# Nanobody variants against an actinomycete short-chain dehydrogenase

The target is an NAD(P)-dependent dehydrogenase of the short-subunit alcohol dehydrogenase family, from Actinomycetes.

Target sequence: MTEQEFAGRVALVTGAASGIGRASALALAAEGASVMVADLNAAGAAETVALIEAAGGLADSVEADVTDERAVAAMVAATVDRFGGLDIAHNNAGASGRSTRITETDLDNWNLIIGANLTSVFLCLREELRIMSAQGSGVIVNTASVSSRTGQATLAAYGAAKHGVSGLTKAAAMEHAGQGIRINAVAPGFTRTPMIEQEMAKNPVWATSALDAIPLGRGARPQEIADVVVWLCSRRSSFVVGQTIYSDGGVTVGRKVRAPQ

Starting nanobody (VHH), numbered sequentially along the chain: ELQLVESGGGLVQAGGSLTVSCAASGDTDLIVVMGWSRQAPGKERELVAEIARSGLTNYADTVKGRFTISRDNAKNTLYLQMNSLKPEDTAMYYCAAFLEDSYETPDQHWGQGTQVTVSG

Computed backbone of the complex, before any changes:
């Protein structure tokens, strides 16, 4: 008999209407968690709930803008009200800004990117840790990025935000490790969401160029990123604290050996 | 900032030829792939051709053998030589550029388009 790792546990996943967040919500529910599916896209969140219920799991959804302090507080409160607690959180929501060189990045674009990708994680952590500290237990996974340890032209604000997520993860982990709470981050590389799959099919030369940099020679399936999230939430990572785990097909480790063209 | 400006569209008779071009300016050093897409009235935009800086190309089946994409990296200009034109090739032709890899979404930029009309 396969035991369900998260039976009786309550999980909150942000950005869960699609992509990595959906895959994470599905994977946590498949291991027995009751899952609150949070996203600004209410229809997509409802679709994720329907997928969990079709597989025999328990889920509900909440519409939330993670850049809004009041919306974040309401989201966490709704999770506790619906399921009776909060044991697992995957802070995955974020947003792309415009890609611009530093010299052409205005302060509004900077603040948008920092707000969506770094401040939002802080807002979620603050509310989640208030609940988990009172419980004396919890596990949090933040979605970082390969940009948490690399620099890419035109991504200065995003890179700063994602480096900041790694730093925030470390600080939060040090504050709460003695309270039975573990906090880590997953840093995805190129991930083949349905939207990315459509773009790859439409633009095969672009797809070839994007994959060329990846030592594994392919992008990740969203489920592969979700497997790392599940592992970080599980007893099998009980000694992993404050870490950013790079799930990137090797792209940040070194240089891929290339065949001559 | 990257700017893409198409030119060379116009009216041509079936069986004729036309070259459209796309001048890229600004942040051109970040471009990894350029291409042409087209949109006919009432239709979705479809890929016509694309070319990497390395010279690797791809063509839609509907234009293969008739159209040739090329780029002059020194001039930051993309070309589409269109031969044996058919009325079905009538569309707004858009230049596109993909910038250095994004790990979350493609970073794609478009021009404003140039109209190609094939009569007869």
């Amino acid at each position: 008999m396969t035991e369900q790792e998260f039976a009786g546990r309550v999980a909150l996943v942000t950005g869960a209407a699609s992509g990595i967040g959906r895959a994470s919500a599905l994977a946590l529910a498949a291991e027995g968690a009751s899952v609150m599916v949070a996203d600004l896209n209410a229809a997509g969140a409802a679709e994720t709930v329907a997928l969990i219920e079709a597989a025999g799991g328990l889920a509900d959804s909440v519409e939330a803008d993670v850049t809004d302090e009041r919306a974040v507080a309401a989201m966490v409160a709704a999770t506790v009200d619906r399921f009776g607690g909060l044991d697992i959180a995957h802070n995955n929501a974020g947003a792309s800004g415009r890609s611009t060189r530093i010299t052409e990045t205005d302060l509004d674009n900077w603040n948008l990117i920092i707000g969506a990708n770094l401040t939002s994680v802080f807002l979620c952590l603050r509310e989640e840790l208030r609940i988990m500290s009172a419980q004396g237990s919890g596990v949090i996974v933040n979605t970082a990025s390969v940009s948490s340890r690399t620099g890419q032209a035109t991504l200065a604000a995003y890179g700063a935000a994602k480096h900041g997520v790694s730093g925030l993860t470390k600080a939060a982990a040090m504050e709460h490790a003695g309270q039975g709470i573990r906090i880590n981050a997953v840093a995805p590389g190129f991930t083949r969401t349905p939207m990315i799959e459509q773009e790859m099919a439409k633009n095969p030369v672009w797809a070839t160029s994007a994959l060329d940099a990846i030592p594994l020679g392919r992008g990740a399936r969203p489920q592969e990123i979700a497997d790392v999230v599940v592992w970080l939430c599980s007893r099998r990572s009980s000694f992993v604290v404050g870490q950013t785990i790079y799930s990137d097909g090797g792209v940040t480790v070194g240089r891929k050996v290339r065949a001559p063209q | 900032e990257l700017q893409l400006v198409e030119s060379g569209g116009g009216l041509v008779q079936a069986g004729g030829s036309l070259t459209v071009s796309c001048a890229a300016s600004g942040d051109t050093d970040l471009i990894v792939v350029m291409g042409w897409s087209r949109q006919a009235p009432g239709k979705e935009r479809e890929l016509v051709a694309e070319i990497a800086r390395s010279g690797l190309t791809n063509y839609a089946d509907t234009v293969k053998g008739r159209f040739t994409i090329s780029r002059d990296n020194a001039k930051n200009t993309l070309y589409l030589q269109m031969n044996s034109l058919k009325p079905e090739d009538t569309a707004m032709y858009y230049c596109a550029a993909f910038l250095e890899d994004s790990y979350e979404t493609p970073d794609q930029h478009w021009g404003q388009g140039t109209q190609v009309t094939v009569s007869g």

All structures and effects on binding described here are computed predictions, not measurements.

## 1. L30I/F98H

L30I/F98H is a predicted loss for binding relative to the starting design, our first baseline. It moves a branch point closer to the backbone in CDR1 and puts a smaller, more polar ring in CDR3. Neither nanobody is placed reliably on the target, so we have no contacts to explain the difference, and neither replacement is kept.

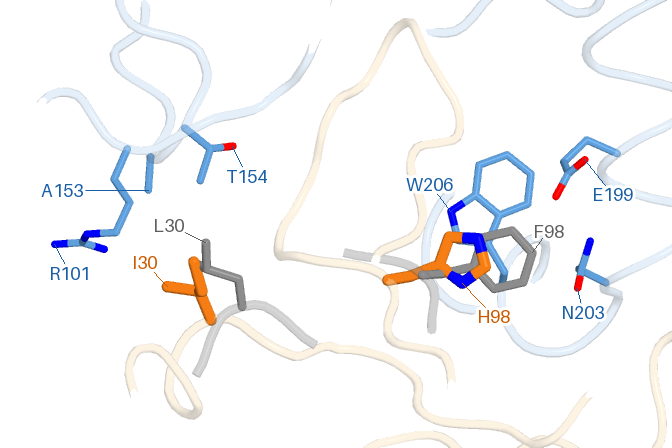
L30I/F98H near target R101, T154, E199 and W206, with old side chains in gray, new ones in orange and target residues in blue. Each close-up shows one of several predicted models, with close polar atoms joined by dashes; a bond that most other predictions lack is treated as absent in the text.

## 2. N58Y/Y103P

Following N58Y/Y103P, predicted binding is reduced, and the baseline stands. CDR2 gains an aromatic ring, while CDR3 gives one up for a proline that restricts its backbone. The docking is again uncertain, and we cannot tell which replacement is responsible.

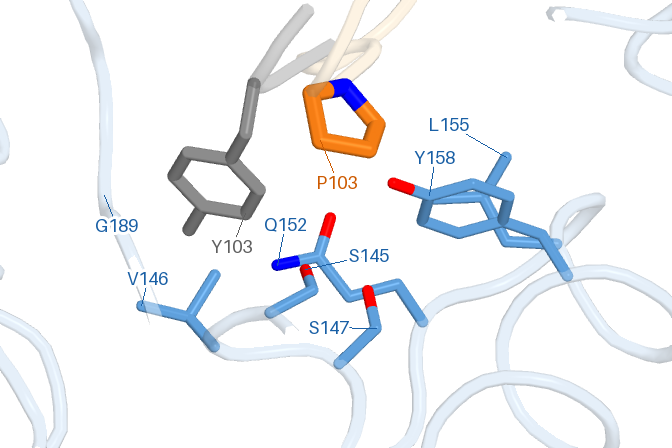
Y103P is shown with target S145, V146, Q152, L155 and Y158.

## 3. P106K

The modelled interaction of P106K loses strength against the baseline, and the mutant is dropped. A rigid CDR3 proline gives way to a long, flexible, positively charged side chain. That could loosen the loop, but without a dependable pose for either form, this is conjecture.

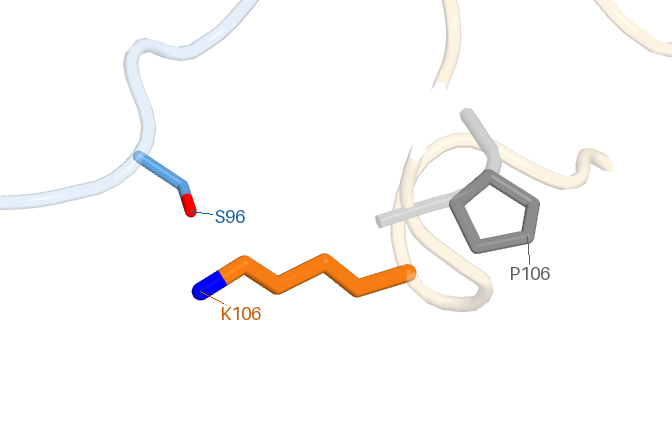
P106K is shown near target S96, with the old binder laid onto the new pose.

## 4. D101N

Against the target, D101N is predicted to perform better than the baseline. We now have a credible pose, in which N101 of CDR3 hydrogen-bonds to target T154 and rests against target L155.

Aspartate and asparagine are nearly the same shape, but the amide is neutral and can donate a hydrogen bond. My inference is that this uncharged stretch of target loop takes a neutral neighbour more readily than a carboxylate, which is costly to strip of water. D101N is carried forward.

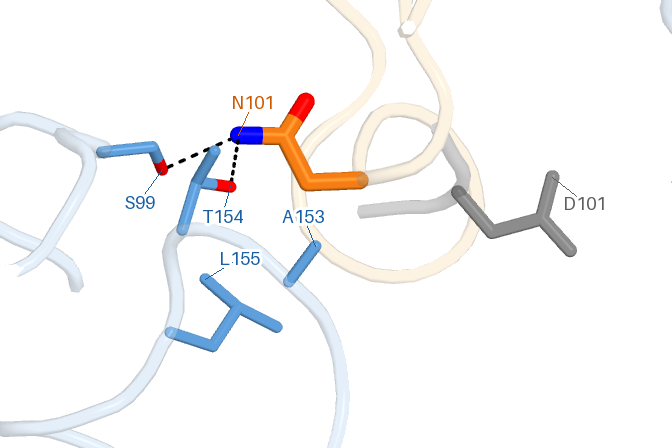
D101N is shown with target S99, A153, T154 and L155, the old binder superposed on the new pose.

## 5. N101K/E104S

For N101K/E104S, we'd expect binding to be far weaker than the baseline's. Beforehand, binder N101 engages target T154 and L155, while binder E104 just grazes target S145, V146, S147 and Y158. Afterwards the nanobody has no reliable placement.

The pair adds a bulky positive side chain to CDR3 and removes a negative one. Either change might upset the loop's fit, and both are discarded.

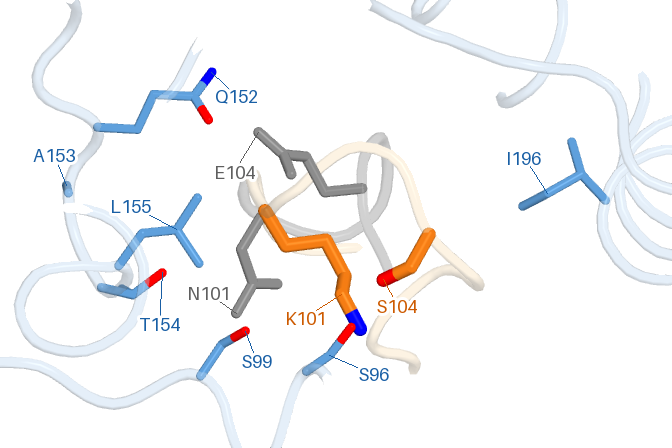
N101K/E104S is shown among target S96, S99, T154, L155 and I196.

## 6. Q108K

Q108K is a computed gain for binding. The CDR3 glutamine only skims target E199 and N203, whereas the lysine makes a salt bridge with E199, which lies on a helix. That charge pairing probably accounts for the gain, even though binder L56 loses its packing against target T208. K108 joins N101 in the baseline.

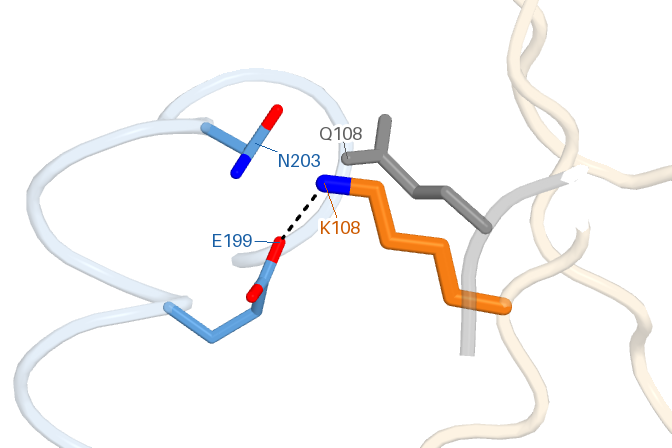
Q108K is shown beside target E199 and N203.

## 7. V33I/E104H

With V33I/E104H, predicted binding is sharply reduced. In the baseline, V33 of CDR1 sits against target V205 and W206. Binder E104 is by now well engaged, hydrogen-bonding to target S145 and Y158 and packing against V146 and Y158.

The mutant cannot be docked with confidence. An extra methyl group may crowd the hydrophobic contact, or histidine may fail to reproduce glutamate's hydrogen bonds, but the pair does not separate these possibilities. The baseline stays.

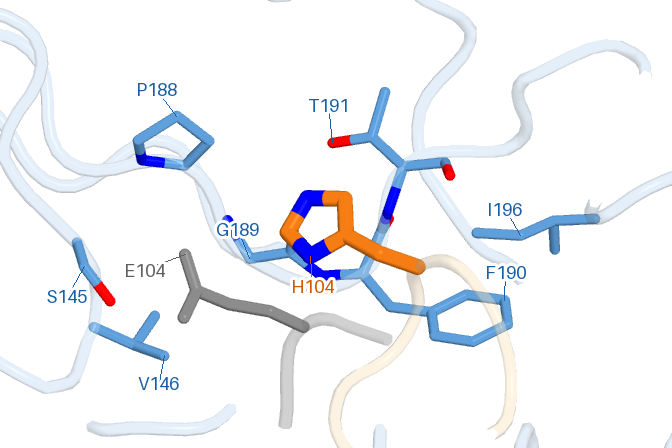
E104H is shown near target S145, V146, F190 and I196, with the mutant laid onto the earlier design's pose.

## 8. N58S

The modelled interaction of N58S keeps about the strength of the baseline. Asparagine at this CDR2 position packs against target P204, while the shorter serine only brushes P204 and V205. Elsewhere, binder K108 gains a hydrogen bond to target N203, and binder L56 loses its packing with target V205. These changes may cancel, or the asparagine may simply contribute little. N58 is retained.

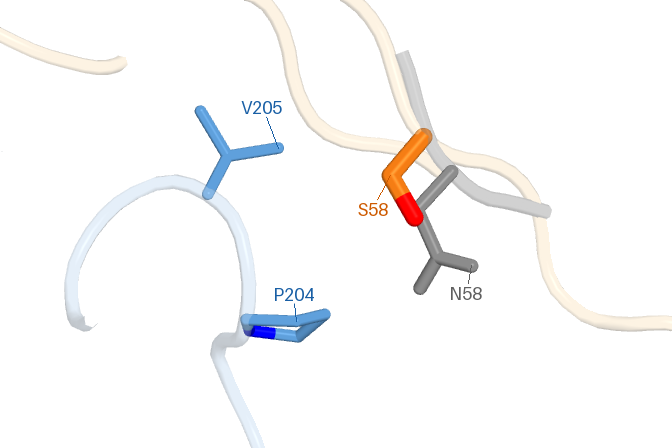
N58S is shown next to target P204 and V205.

## 9. F98Y/N101G

The F98Y/N101G form performs better than the baseline in the prediction. Binder F98 already lies against target E199, N203 and W206. Tyrosine preserves that packing and adds hydrogen bonds to E199 and N203, as one might expect of a hydroxyl brought up to polar side chains.

Glycine at binder position 101 gives up the hydrogen bond to target T154 and makes only glancing contact with A153, T154 and L155. The surroundings adjust too. Binder L30 moves its packing from target A153 to R101, binder L56 regains target T208, and binder L99 settles against target T154. Packing is lost between binder D27 and target R101, and between binder Y103 and target V146.

The tyrosine's new bonds are an attractive explanation, but glycine's flexibility could also help the loop settle. In this combination, at least, the asparagine's hydrogen bond is dispensable. Both replacements go forward.

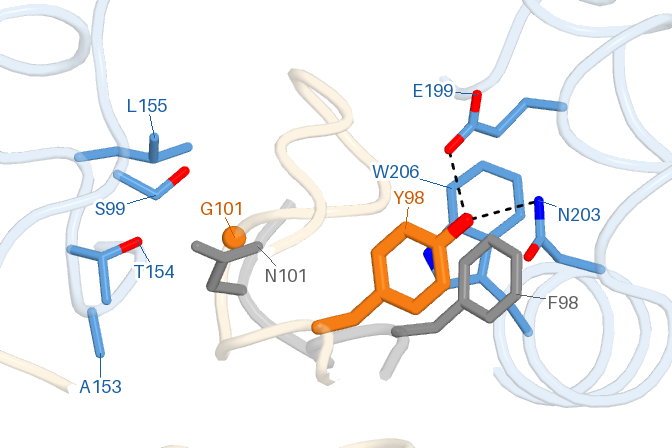
F98Y/N101G is shown with target A153, T154, L155, E199, N203 and W206.

## 10. E104F

For E104F, we'd expect weaker binding than the baseline's. The binder's glutamate hydrogen-bonds to target S145 and lies against L155 and Y158. Phenylalanine finds packing with target V146, Q152 and L155, but loses both the hydrogen bond and the packing with Y158. Added hydrophobic surface apparently does not make up for a polar partner near these hydroxyl groups, so E104 stays.

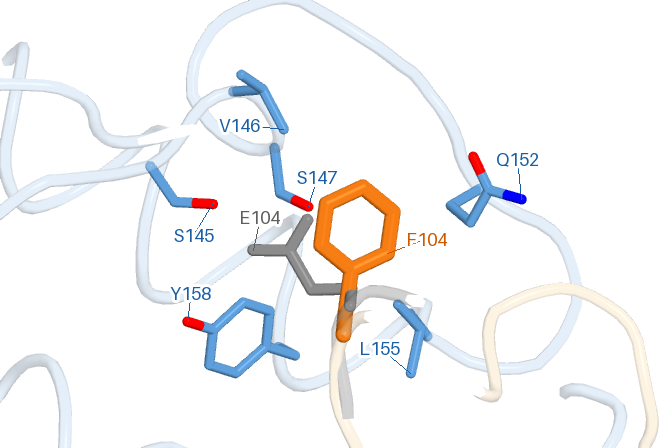
E104F is shown among target S145, V146, Q152, L155 and Y158.

## 11. Y98V

Y98V is a large predicted loss for binding. Valine still reaches target W206, but the tyrosine's hydrogen bonds and packing with target E199 and N203 are gone. The pose shifts, and CDR2 feels it: binder E50 loses its packing with target N203 and its hydrogen bond to the W206 backbone, and binder N58 no longer packs against target P204.

As a single replacement, this points clearly to position 98. The long aromatic side chain seems to help seat the whole nanobody, and it is kept.

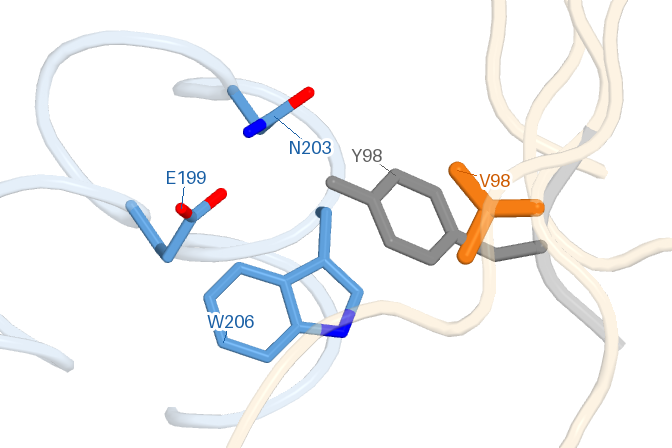
Y98V is shown with target E199, N203 and W206.

## 12. N58Y/T105Q

Following N58Y/T105Q, computed binding is enhanced. In CDR2, tyrosine packs against target P204, as asparagine did. In CDR3, glutamine keeps threonine's packing with target S96 and Y158 and adds a hydrogen bond to S96. Binder E50 loses its bond to the backbone of target W206.

Glutamine's longer reach may be what helps, and aromatic rings also tend to sit well on prolines. N58Y appeared in the poorer mutant 2, but with Y103P and on another background, so its own contribution is unresolved. Both replacements enter the baseline.

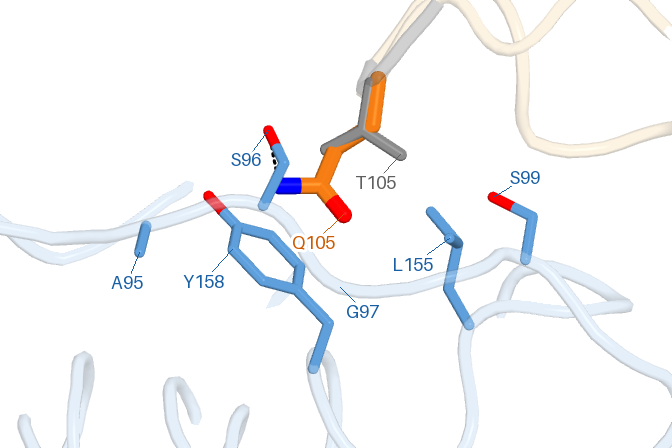
T105Q is shown with target S96, G97, S99, L155 and Y158.

## 13. L30I/S102D

The predicted interaction of L30I/S102D loses a great deal of strength against the baseline. Isoleucine in CDR1 packs against target R101, as leucine did. The visible changes centre on CDR3, where S102 hydrogen-bonds to target W206 but aspartate bonds to target S99 instead.

The backbone of binder E100 switches its hydrogen bond from target T154 to Q152, binder G101 forms a main-chain bond with target A153, and binder D107 loses its packing with target S99. Binder E1 also comes close to the like charge of target E104.

I suspect the aspartate pulls the loop into a poorer arrangement. However, L30I is also in the weaker mutant 1 and is never tested alone, so it cannot be cleared. Neither is kept.

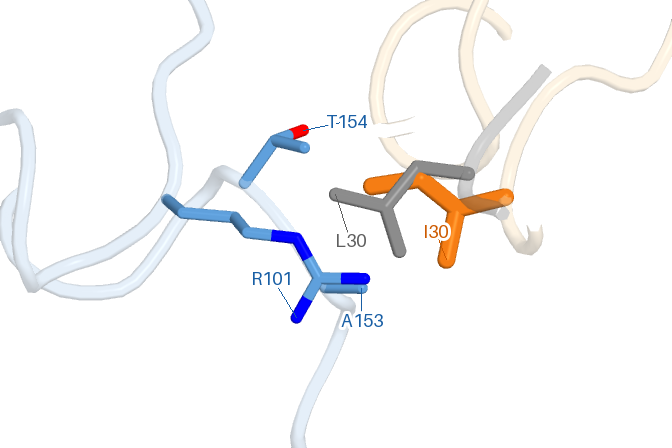
L30I is shown near target R101, A153 and T154.

## 14. Y58I/G101P

Against the target, Y58I/G101P is predicted to perform far worse than the baseline. Before the change, binder Y58 rests on target P204, and binder G101 lightly touches the target loop from Q152 to L155. The mutant has no trustworthy pose. Proline may forbid a backbone conformation that glycine allows, although losing the ring at position 58 could also contribute. The baseline is unchanged.

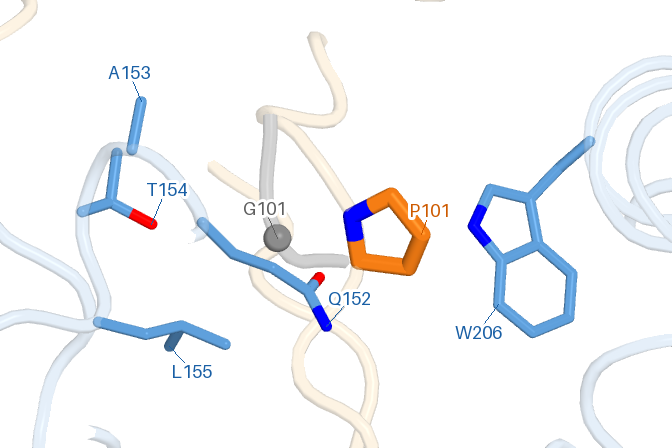
G101P is shown by target Q152, A153, T154, L155 and W206, the mutant superposed on the earlier design's pose.

## The resulting design and what the target favors

The best design overall is mutant 12, which carries N58Y/F98Y/D101G/T105Q/Q108K relative to the start. It is predicted to bind far better than the starting nanobody, with a confidently modelled interface.

Final sequence: ELQLVESGGGLVQAGGSLTVSCAASGDTDLIVVMGWSRQAPGKERELVAEIARSGLTYYADTVKGRFTISRDNAKNTLYLQMNSLKPEDTAMYYCAAYLEGSYEQPDKHWGQGTQVTVSG

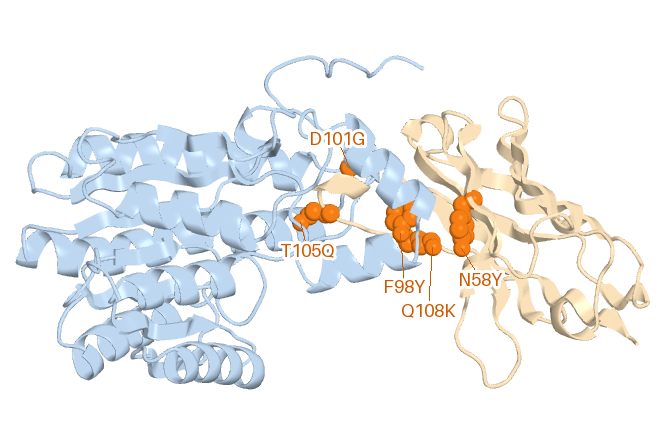
The whole final complex is shown with the target in pale blue, the binder in pale orange and the side chains that differ from the start as orange spheres.

The predictions favor a CDR3 that spans the target's helical surface around E199 and W206 and its loops around S96 and T154. The clearest preferences are for a large aromatic at binder position 98, where tyrosine also bonds to target E199 and N203, and for glutamate at 104, bonding to target S145. Position 101 does best small and uncharged, as asparagine or glycine. Lysine is favored over glutamine at 108, though in the final model it hydrogen-bonds to target N203 and lacks the earlier salt bridge. Binder Q105 and Y58, facing target S96 and P204 respectively, are supported as a pair.

Around these, binder V33, L47, L56, Y103 and P106 cover the largely hydrophobic target patch from P204 to A210, binder S102 bonds to target W206, and binder D27 and D29 form salt bridges with target R101. The case for these rests mainly on their modelled contacts.

The predictions argue against valine at binder position 98, aspartate at 101, phenylalanine at 104 and lysine at 106. Less directly, since they come only in pairs, they also disfavor lysine or proline at 101, aspartate at 102, proline at 103, serine or histidine at 104, and isoleucine at 30, 33 or 58.